# Side-chain recognition between a nanobody and a DUF86 protein

The target was a DUF86 domain-containing protein from an uncultured Selenomonas sp.

Target sequence: MIISERDAHILQKMTQHCDEIYETLQYFGATKEEFLGNSICHGAACMEFQLVGEGIKLLSRNILGNGPEVPWNRIQEMGDFIGTQYYNADFEKIWDRIHEDIPVLREYCANLLKENNYEIIRVSPIPRK

Starting nanobody, numbered sequentially rather than by an antibody scheme: QVQLVESGGGLVQAGGSLRLSCAASRRDLMFYAFAWFRQAPGKEREFVAKIDWFDGTTTYGDSVKGRFTISRDKGKNTVYLQMDSLKPEDTAVYYCAAILKGRSTNRAEAYQYWGQGTQVTVSS

In silico complex, binder last:
Amino acid sequence: MIISERDAHILQKMTQHCDEIYETLQYFGATKEEFLGNSICHGAACMEFQLVGEGIKLLSRNILGNGPEVPWNRIQEMGDFIGTQYYNADFEKIWDRIHEDIPVLREYCANLLKENNYEIIRVSPIPRK
Amino acid sequence: QVQLVESGGGLVQAGGSLRLSCAASRRDLMFYAFAWFRQAPGKEREFVAKIDWFDGTTTYGDSVKGRFTISRDKGKNTVYLQMDSLKPEDTAVYYCAAILKGRSTNRAEAYQYWGQGTQVTVSS
Repeated sequence: MIISERDAHILQKMTQHCDEIYETLQYFGATKEEFLGNSICHGAACMEFQLVGEGIKLLSRNILGNGPEVPWNRIQEMGDFIGTQYYNADFEKIWDRIHEDIPVLREYCANLLKENNYEIIRVSPIPRK
Repeated sequence: QVQLVESGGGLVQAGGSLRLSCAASRRDLMFYAFAWFRQAPGKEREFVAKIDWFDGTTTYGDSVKGRFTISRDKGKNTVYLQMDSLKPEDTAVYYCAAILKGRSTNRAEAYQYWGQGTQVTVSS
């Protein structure tokens, strides 16, 4: 499908945020135990997740409808929960969304950008400790 | 959208070793799991091994545990299958496949991307 320049910019930001989630996890060793037990790790990853959810709200409706396989609502609702009720966050559920849902959304966004000749914005690796 | 190219197949004597390679065409591999499947003539594709690209977690089919090792080289965008202690029953076409990591499974029909395969023949 053809997309506007505005929607392309939103998609680029969303893919960048998806990649930042995974770069954050890799920085801390990519384990569930580290994510659950390290507030710096899950705090940084959750901020990026929330920004993916904000991107969903900004996209034109036809883009969401063109990707029915993407769990748009589940991602957006988790992002909203993070942004409004972080004190009560269930990091097990957030971990599941990161590993089950984020790859699906990211693939859709990246493919749509490539179809419209937009670049994927690269994320610089975070230096490991 | 993920292009996969296998190499390293060939003829080898029983008890020998062989290393298969699967080169991936994309740089965003951290969202995928990769698997090797094999298919002997007249049989369905059999799960051999899989690896999560991101964290390196591996799973093996019962018939190859202890003999085969799956690995990946992030710098070369390549998945490997090291096959040791080869037996004639390992003779098959070996396929590399990829799937989004949240859907990772041992069932061939779930995999989204496939290579064209490489022949491995183990003689007595």

All structures and binding outcomes here were computed, and none was measured experimentally.

Mutant 1. The starting nanobody, the first baseline, received D28->E and Y113->K. In CDR1, D28 had formed a salt bridge with target R106; in CDR3, Y113 had hydrogen-bonded to target E107. The pair was predicted to impair binding. No reliable pose emerged, although both new charges suited these partners, so geometry may have mattered as well as charge.

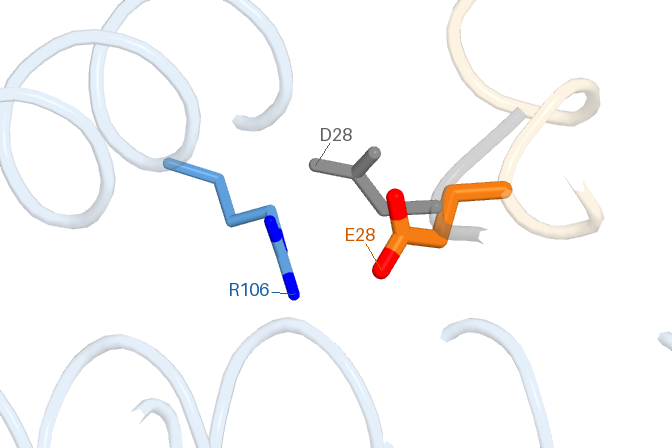
Binder D28->E beside target R106, with the old side chain gray, the new one orange and the target blue. These views use one predicted model apiece and draw its polar contacts as dashes; the text goes by what most predictions agree on, which may be fewer bonds.

Mutant 2. F31->Y altered a CDR1 ring lying against target C18, D19, Y22, P103 and R106, while F54->L altered a CDR2 ring against target Y22, L25, Q26 and A30. Predicted affinity increased, and this became the baseline. Both positions kept their packing, and Y31 added hydrogen bonds to target D19 and the backbone of C18 and D19. The new hydroxyl probably anchored an already well-fitted ring, though L54 may have shared the credit.

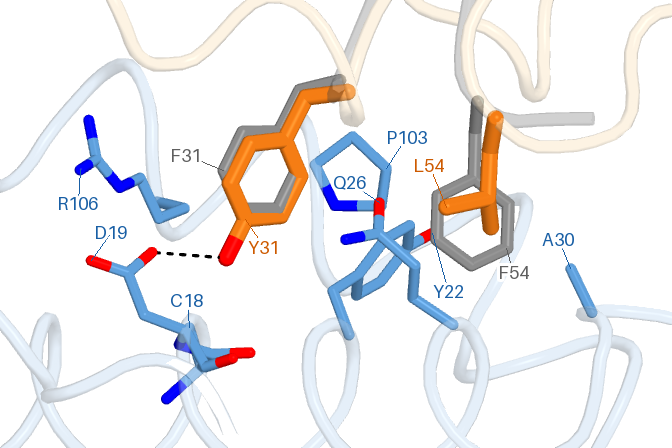
Binder F31->Y and F54->L among target C18, D19, Y22, Q26, A30, P103 and R106.

Mutant 3. M30->F, L54->F and K101->P came together. M30 had rested on target D19 and Y22, L54 on the patch around target Q26, and K101 on target Y22, H99 and P103, with a hydrogen bond to H99. The combination was computed to be strongly unfavorable and could not be placed confidently. Proline lacks lysine's reach and amino group and may have distorted CDR3, but its effect was not isolated.

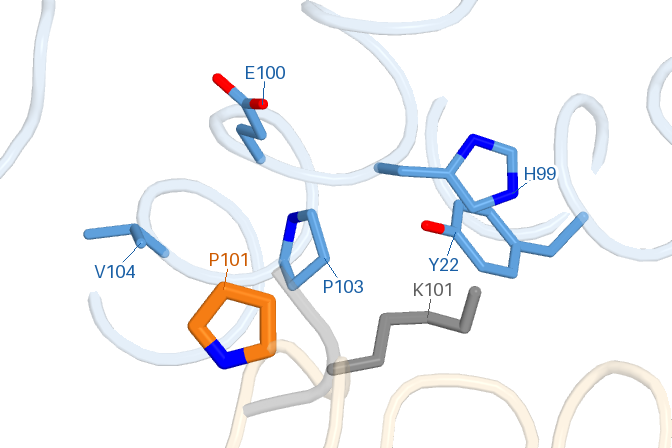
Binder K101->P, overlaid on the baseline pose, near target Y22, H99, E100, P103 and V104.

Mutant 4. M30->L replaced the methionine against target D19 and Y22, and N106->V changed a CDR3 residue with no stable contact. The mutant was inferior by the score. L30 touched target Y22 and Q26 but left D19, and binder D28 stopped packing against target R106. The branched side chain may have shifted CDR1 slightly.

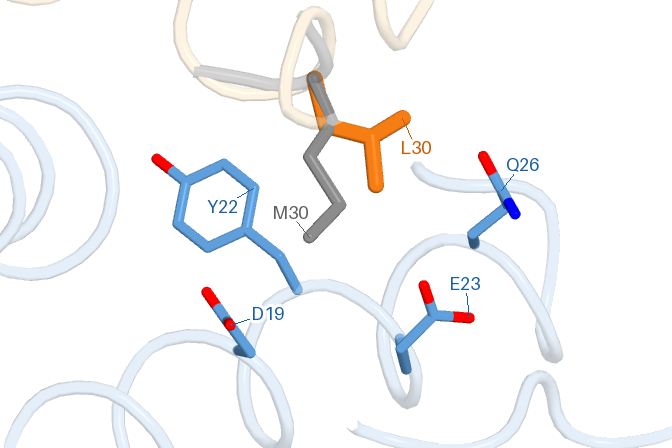
Binder M30->L near target D19, Y22, E23 and Q26.

Mutant 5. The mutations were L54->F, L100->Y and Y113->E. L54 had covered target Y22, L25, Q26 and A30; L100 had lain on target P103, V104 and E107; and Y113 had bonded to E107. Predicted affinity decreased sharply, leaving no dependable pose. Plausibly, tyrosine crowded the leucine site or the new glutamate repelled target E107.

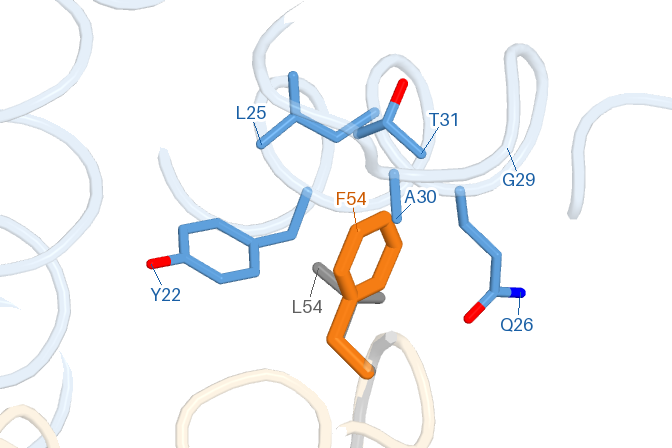
Binder L54->F, overlaid on the baseline pose, near target Y22, L25, Q26, G29, A30 and T31.

Mutant 6. Y31->R, L54->F and Y113->H changed the ring bonded to target C18 and D19, the leucine beside target Q26, and a hydrogen-bond partner of target E107. They were predicted to impair binding severely, and placement was uncertain. Arginine could in principle pair with target D19, but it would give up the ring's packing and approach target R106.

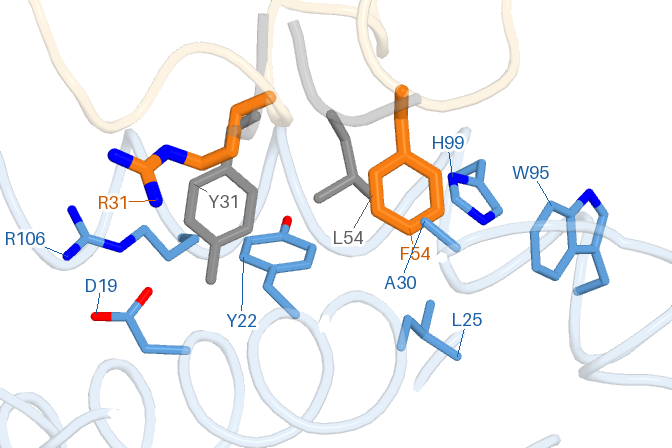
Binder Y31->R and L54->F with target D19, Y22, L25, A30, W95, H99 and R106.

Mutant 7. R26->Q removed a positive charge near target R106 and K114, while M30->E replaced the side chain against target D19 and Y22. Predicted affinity was essentially unchanged, and the baseline stood. Q26 made no lasting contact; E30 still touched target Y22 but brought a negative charge near D19. One repulsion may simply have been traded for another.

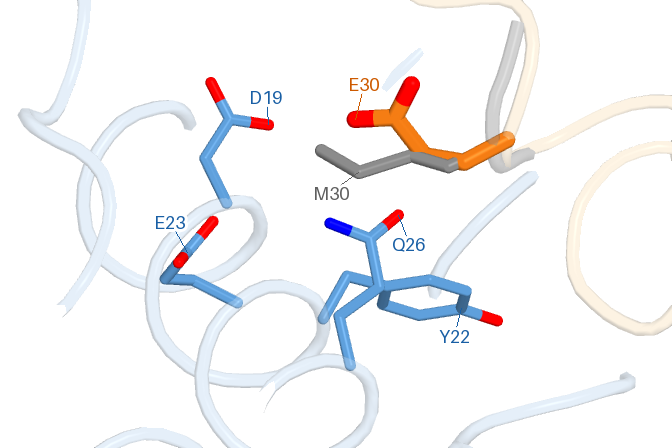
Binder M30->E near target D19, Y22, E23 and Q26.

Mutant 8. L54->I and L100->F changed the leucines beside target Y22 and P103, respectively, and G102->P replaced a glycine whose backbone bonded to that of target H99. This mutant was far inferior by the score and lacked a trustworthy pose. Proline has no amide hydrogen and restricts the backbone, so it may have broken that pairing, though either leucine replacement could also have fitted poorly.

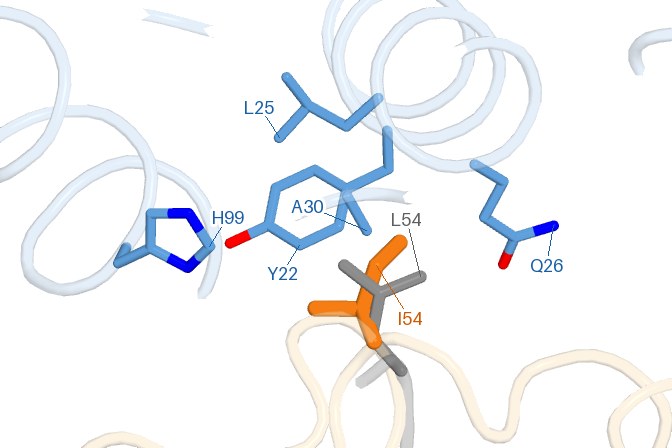
Binder L54->I near target Y22, L25, Q26, A30 and H99.

Mutant 9. M30->F, Y31->F and T105->S altered the methionine on target D19 and Y22, the tyrosine bonded to target C18 and D19, and a CDR3 threonine without regular contacts. The set was computed to be highly unfavorable, with no convincing pose. Losing the hydroxyl probably hurt, but the starting design had bound in the model with F31, which cast suspicion on the bulky F30 too.

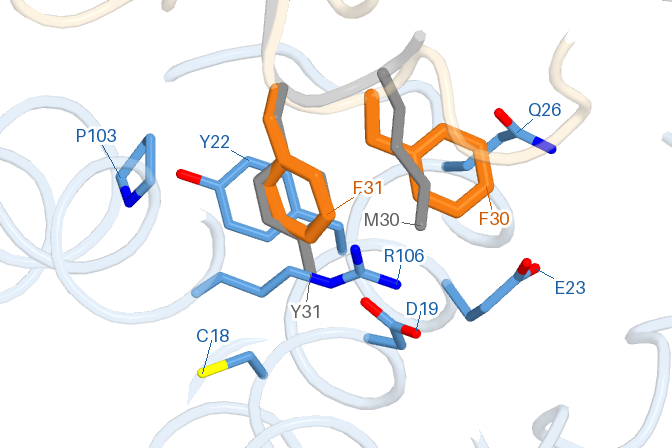
Binder Y31->F and M30->F among target C18, D19, Y22, E23, Q26, P103 and R106.

Mutant 10. R27->K, R103->K and Y113->T replaced residues touching target R122, V104 and E107, respectively. Predicted affinity decreased. None of the replacements held a contact, binder Q112 lost its hydrogen bond to target E107, and binder D28 no longer packed against target R106. Threonine was probably too short to do the tyrosine's job.

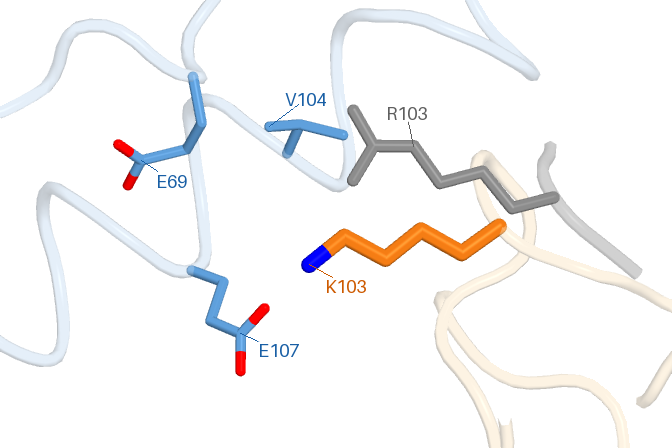
Binder R103->K near target E69, V104 and E107.

Mutant 11. R26->K and R27->T changed arginines near target R106 and K114 and against target R122, while Y31->K replaced the ring bonded to target C18 and D19. A large loss of affinity was predicted, and no pose was well defined. Like arginine earlier, lysine at position 31 was probably a poor substitute for a flat ring with a hydroxyl.

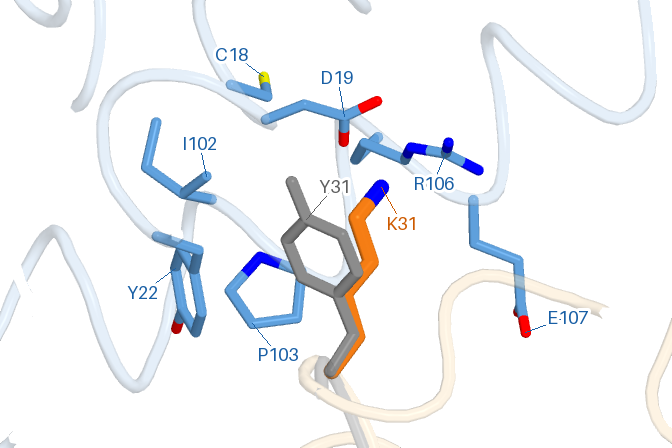
Binder Y31->K, overlaid on the baseline pose, among target C18, D19, Y22, I102, P103, R106 and E107.

Mutant 12. R26->Q, M30->R and A110->G changed the arginine near target R106 and K114, the methionine on target D19 and Y22, and a CDR3 alanine without steady contacts. They were predicted to improve binding and were carried forward as the baseline. R30 kept the packing on target Y22 and formed a salt bridge with target E23, although binder D28 lost its bridge to target R106 and lay near target D19. Mutant 7 had also carried Q26, so the positive charge at position 30 was the likeliest cause, with G110 not excluded.

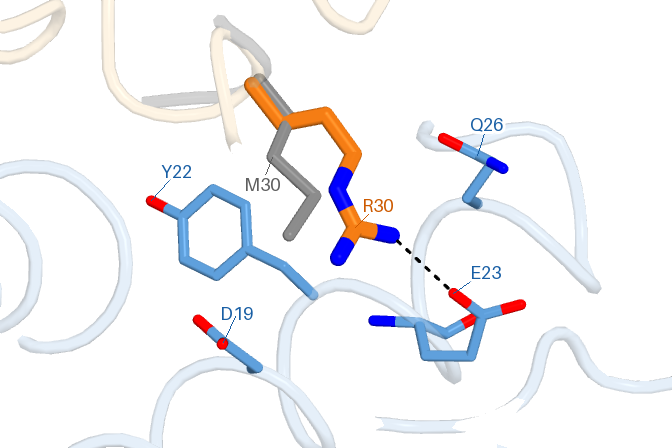
Binder M30->R near target D19, Y22, E23 and Q26.

Mutant 13. In CDR3, G102->S replaced the glycine paired with the backbone of target H99, and R103->P replaced an arginine that only grazed target E69 and V104. The mutant was markedly inferior by the score and had no reliable placement. Both mutations reduced backbone freedom, perhaps denying the loop the shape needed to meet target H99.

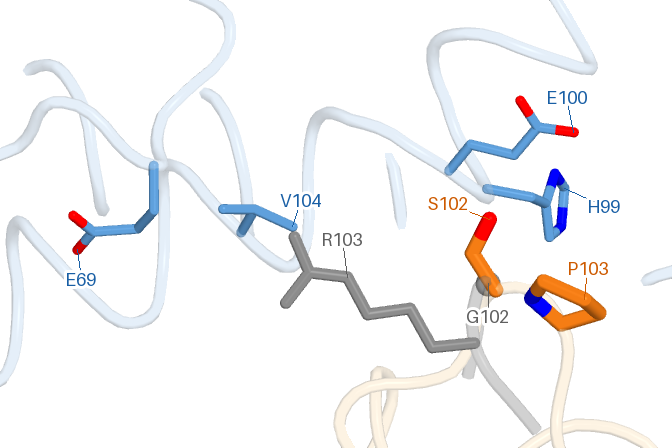
Binder G102->S and R103->P, overlaid on the baseline pose, near target E69, H99, E100 and V104.

Mutant 14. D28->W replaced the aspartate near target D19, and Y31->I replaced the tyrosine set between target C18, Y22, P103 and R106. Predicted affinity decreased steeply, and the pose became uncertain. Isoleucine could supply neither the ring nor its hydrogen bonds, and tryptophan may have been too large, outweighing any relief of repulsion.

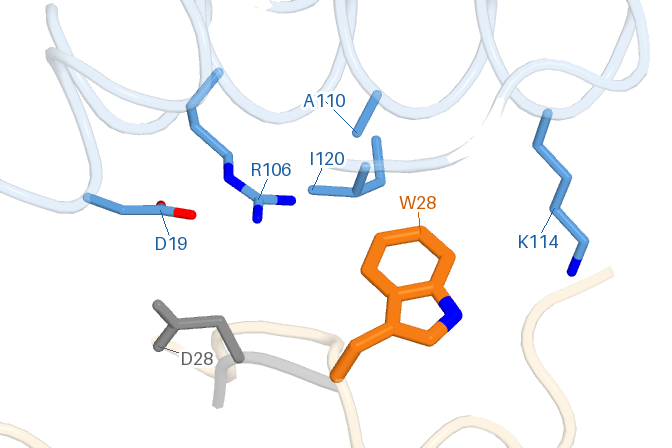
Binder D28->W, overlaid on the baseline pose, near target D19, R106, A110, K114 and I120.

Mutant 15. L100->S and R103->Y changed the leucine on target P103, V104 and E107 and the arginine skimming target E69 and V104. The pair was computed to be very unfavorable, yielding no confident complex. Small, polar serine probably left the nonpolar patch uncovered. Together with mutants 5 and 8, this suggested that leucine's size suited the site, though each mutant carried other changes.

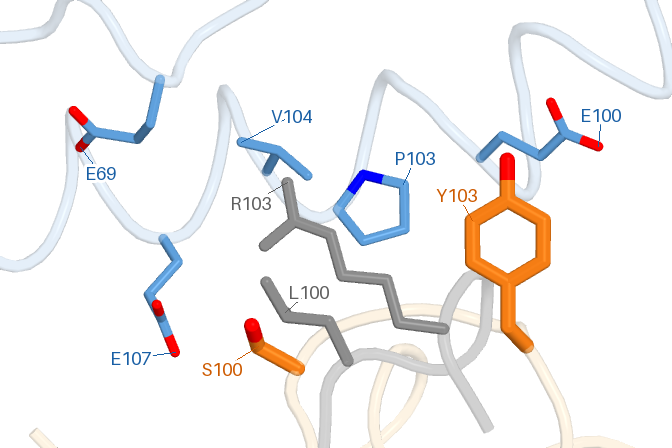
Binder R103->Y and L100->S, overlaid on the baseline pose, near target E69, E100, P103, V104 and E107.

Mutant 16. R30->Q replaced the arginine bridged to target E23, and K101->T replaced the lysine lying on target Y22 and bonded to H99. These mutations were predicted to impair binding. Q30 kept the packing on target Y22 without the salt bridge, and T101 only brushed target Y22 and P103. Binder D28 regained its bridge to target R106, which apparently could not offset the loss of two long, positive side chains.

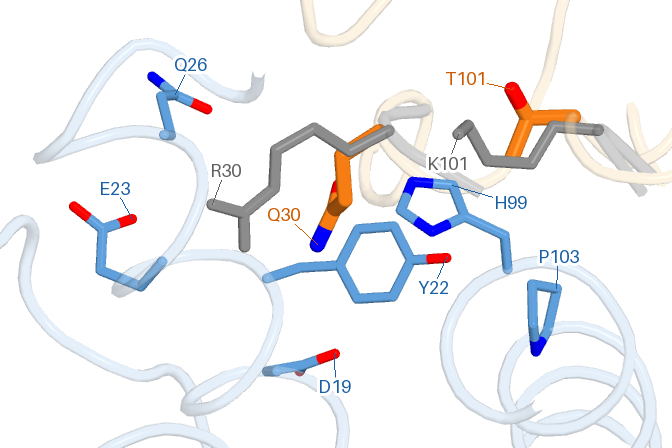
Binder R30->Q and K101->T near target D19, Y22, E23, Q26, H99 and P103.

Mutant 17. Y32->H and Y113->F changed two tyrosines that each packed against and hydrogen-bonded to target E107. Predicted affinity decreased greatly. H32 held no contact and F113 scarcely reached the glutamate; binder Y31 also slipped off target C18, and binder K101 off target Y22. The hydroxyls on E107 had probably steadied the wider interface.

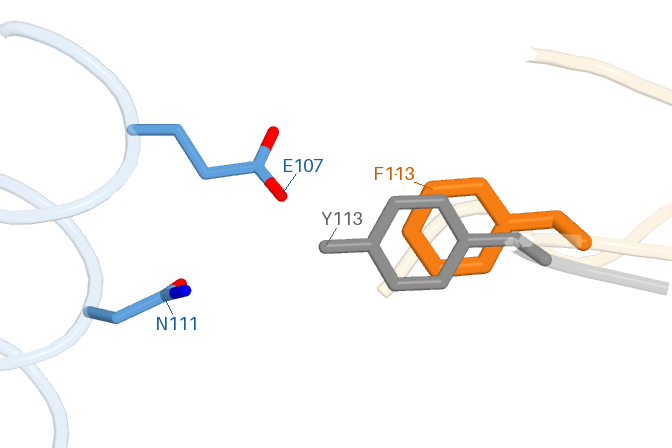
Binder Y113->F near target E107 and N111.

Mutant 18. In CDR1, R27->G removed an arginine lying against the like-charged target R122, and A33->I enlarged a residue with no stable target contact. The mutant was far superior by the score and became the baseline. Neither new residue held a target contact, but binder Q26 bonded to target K114 and binder Q112 to target E107, while hydrogen bonds from binder Q1 to target N111 and binder K101 to target H99 disappeared. Relief of repulsion, a freer backbone or better internal packing may have helped; the contacts alone did not explain so large a gain.

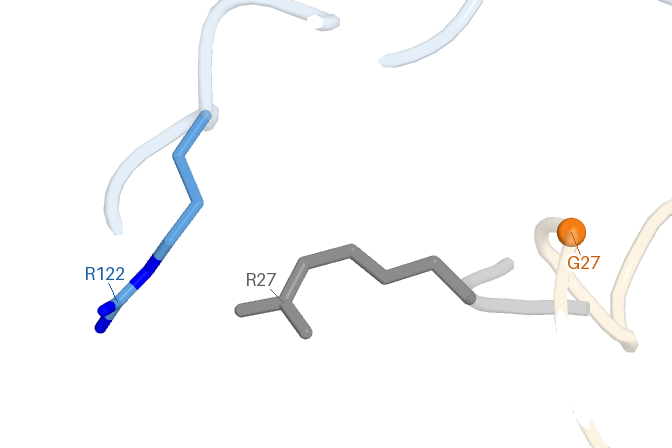
Binder R27->G near target R122.

Mutant 18 was the best design overall, with a confidently modelled interface and a predicted affinity far above that of the start. It carried R26->Q, R27->G, M30->R, F31->Y, A33->I, F54->L and A110->G.

Final sequence: QVQLVESGGGLVQAGGSLRLSCAASQGDLRYYIFAWFRQAPGKEREFVAKIDWLDGTTTYGDSVKGRFTISRDKGKNTVYLQMDSLKPEDTAVYYCAAILKGRSTNRAEGYQYWGQGTQVTVSS

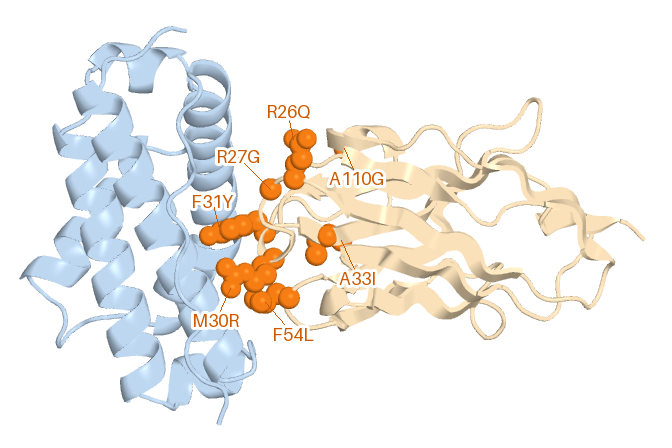
The final complex, with the target pale blue, the binder pale orange and side chains differing from the start as orange spheres.

Against this largely helical surface, the predictions favored a tyrosine at binder position 31, packing between target C18, Y22, P103 and R106 and hydrogen-bonding to D19. They also favored tyrosines at binder 32 and 113 for target E107. Leucines at binder 54 and 100 suited the patches around target Y22 and A30 and around P103 and V104. Long, positive side chains were preferred at binder 30, where arginine reached target E23, and at 101, where lysine lay along target Y22 and H99. Near target K114 and R122, the best design had neutral residues at binder 26 and 27.

The predictions disfavored mutants that replaced the contacting tyrosines, resized L100, put phenylalanine at binder 30, or introduced proline at binder 101 to 103, where G102 appeared worth keeping. Because every mutant combined mutations, these preferences remained inferences about individual positions.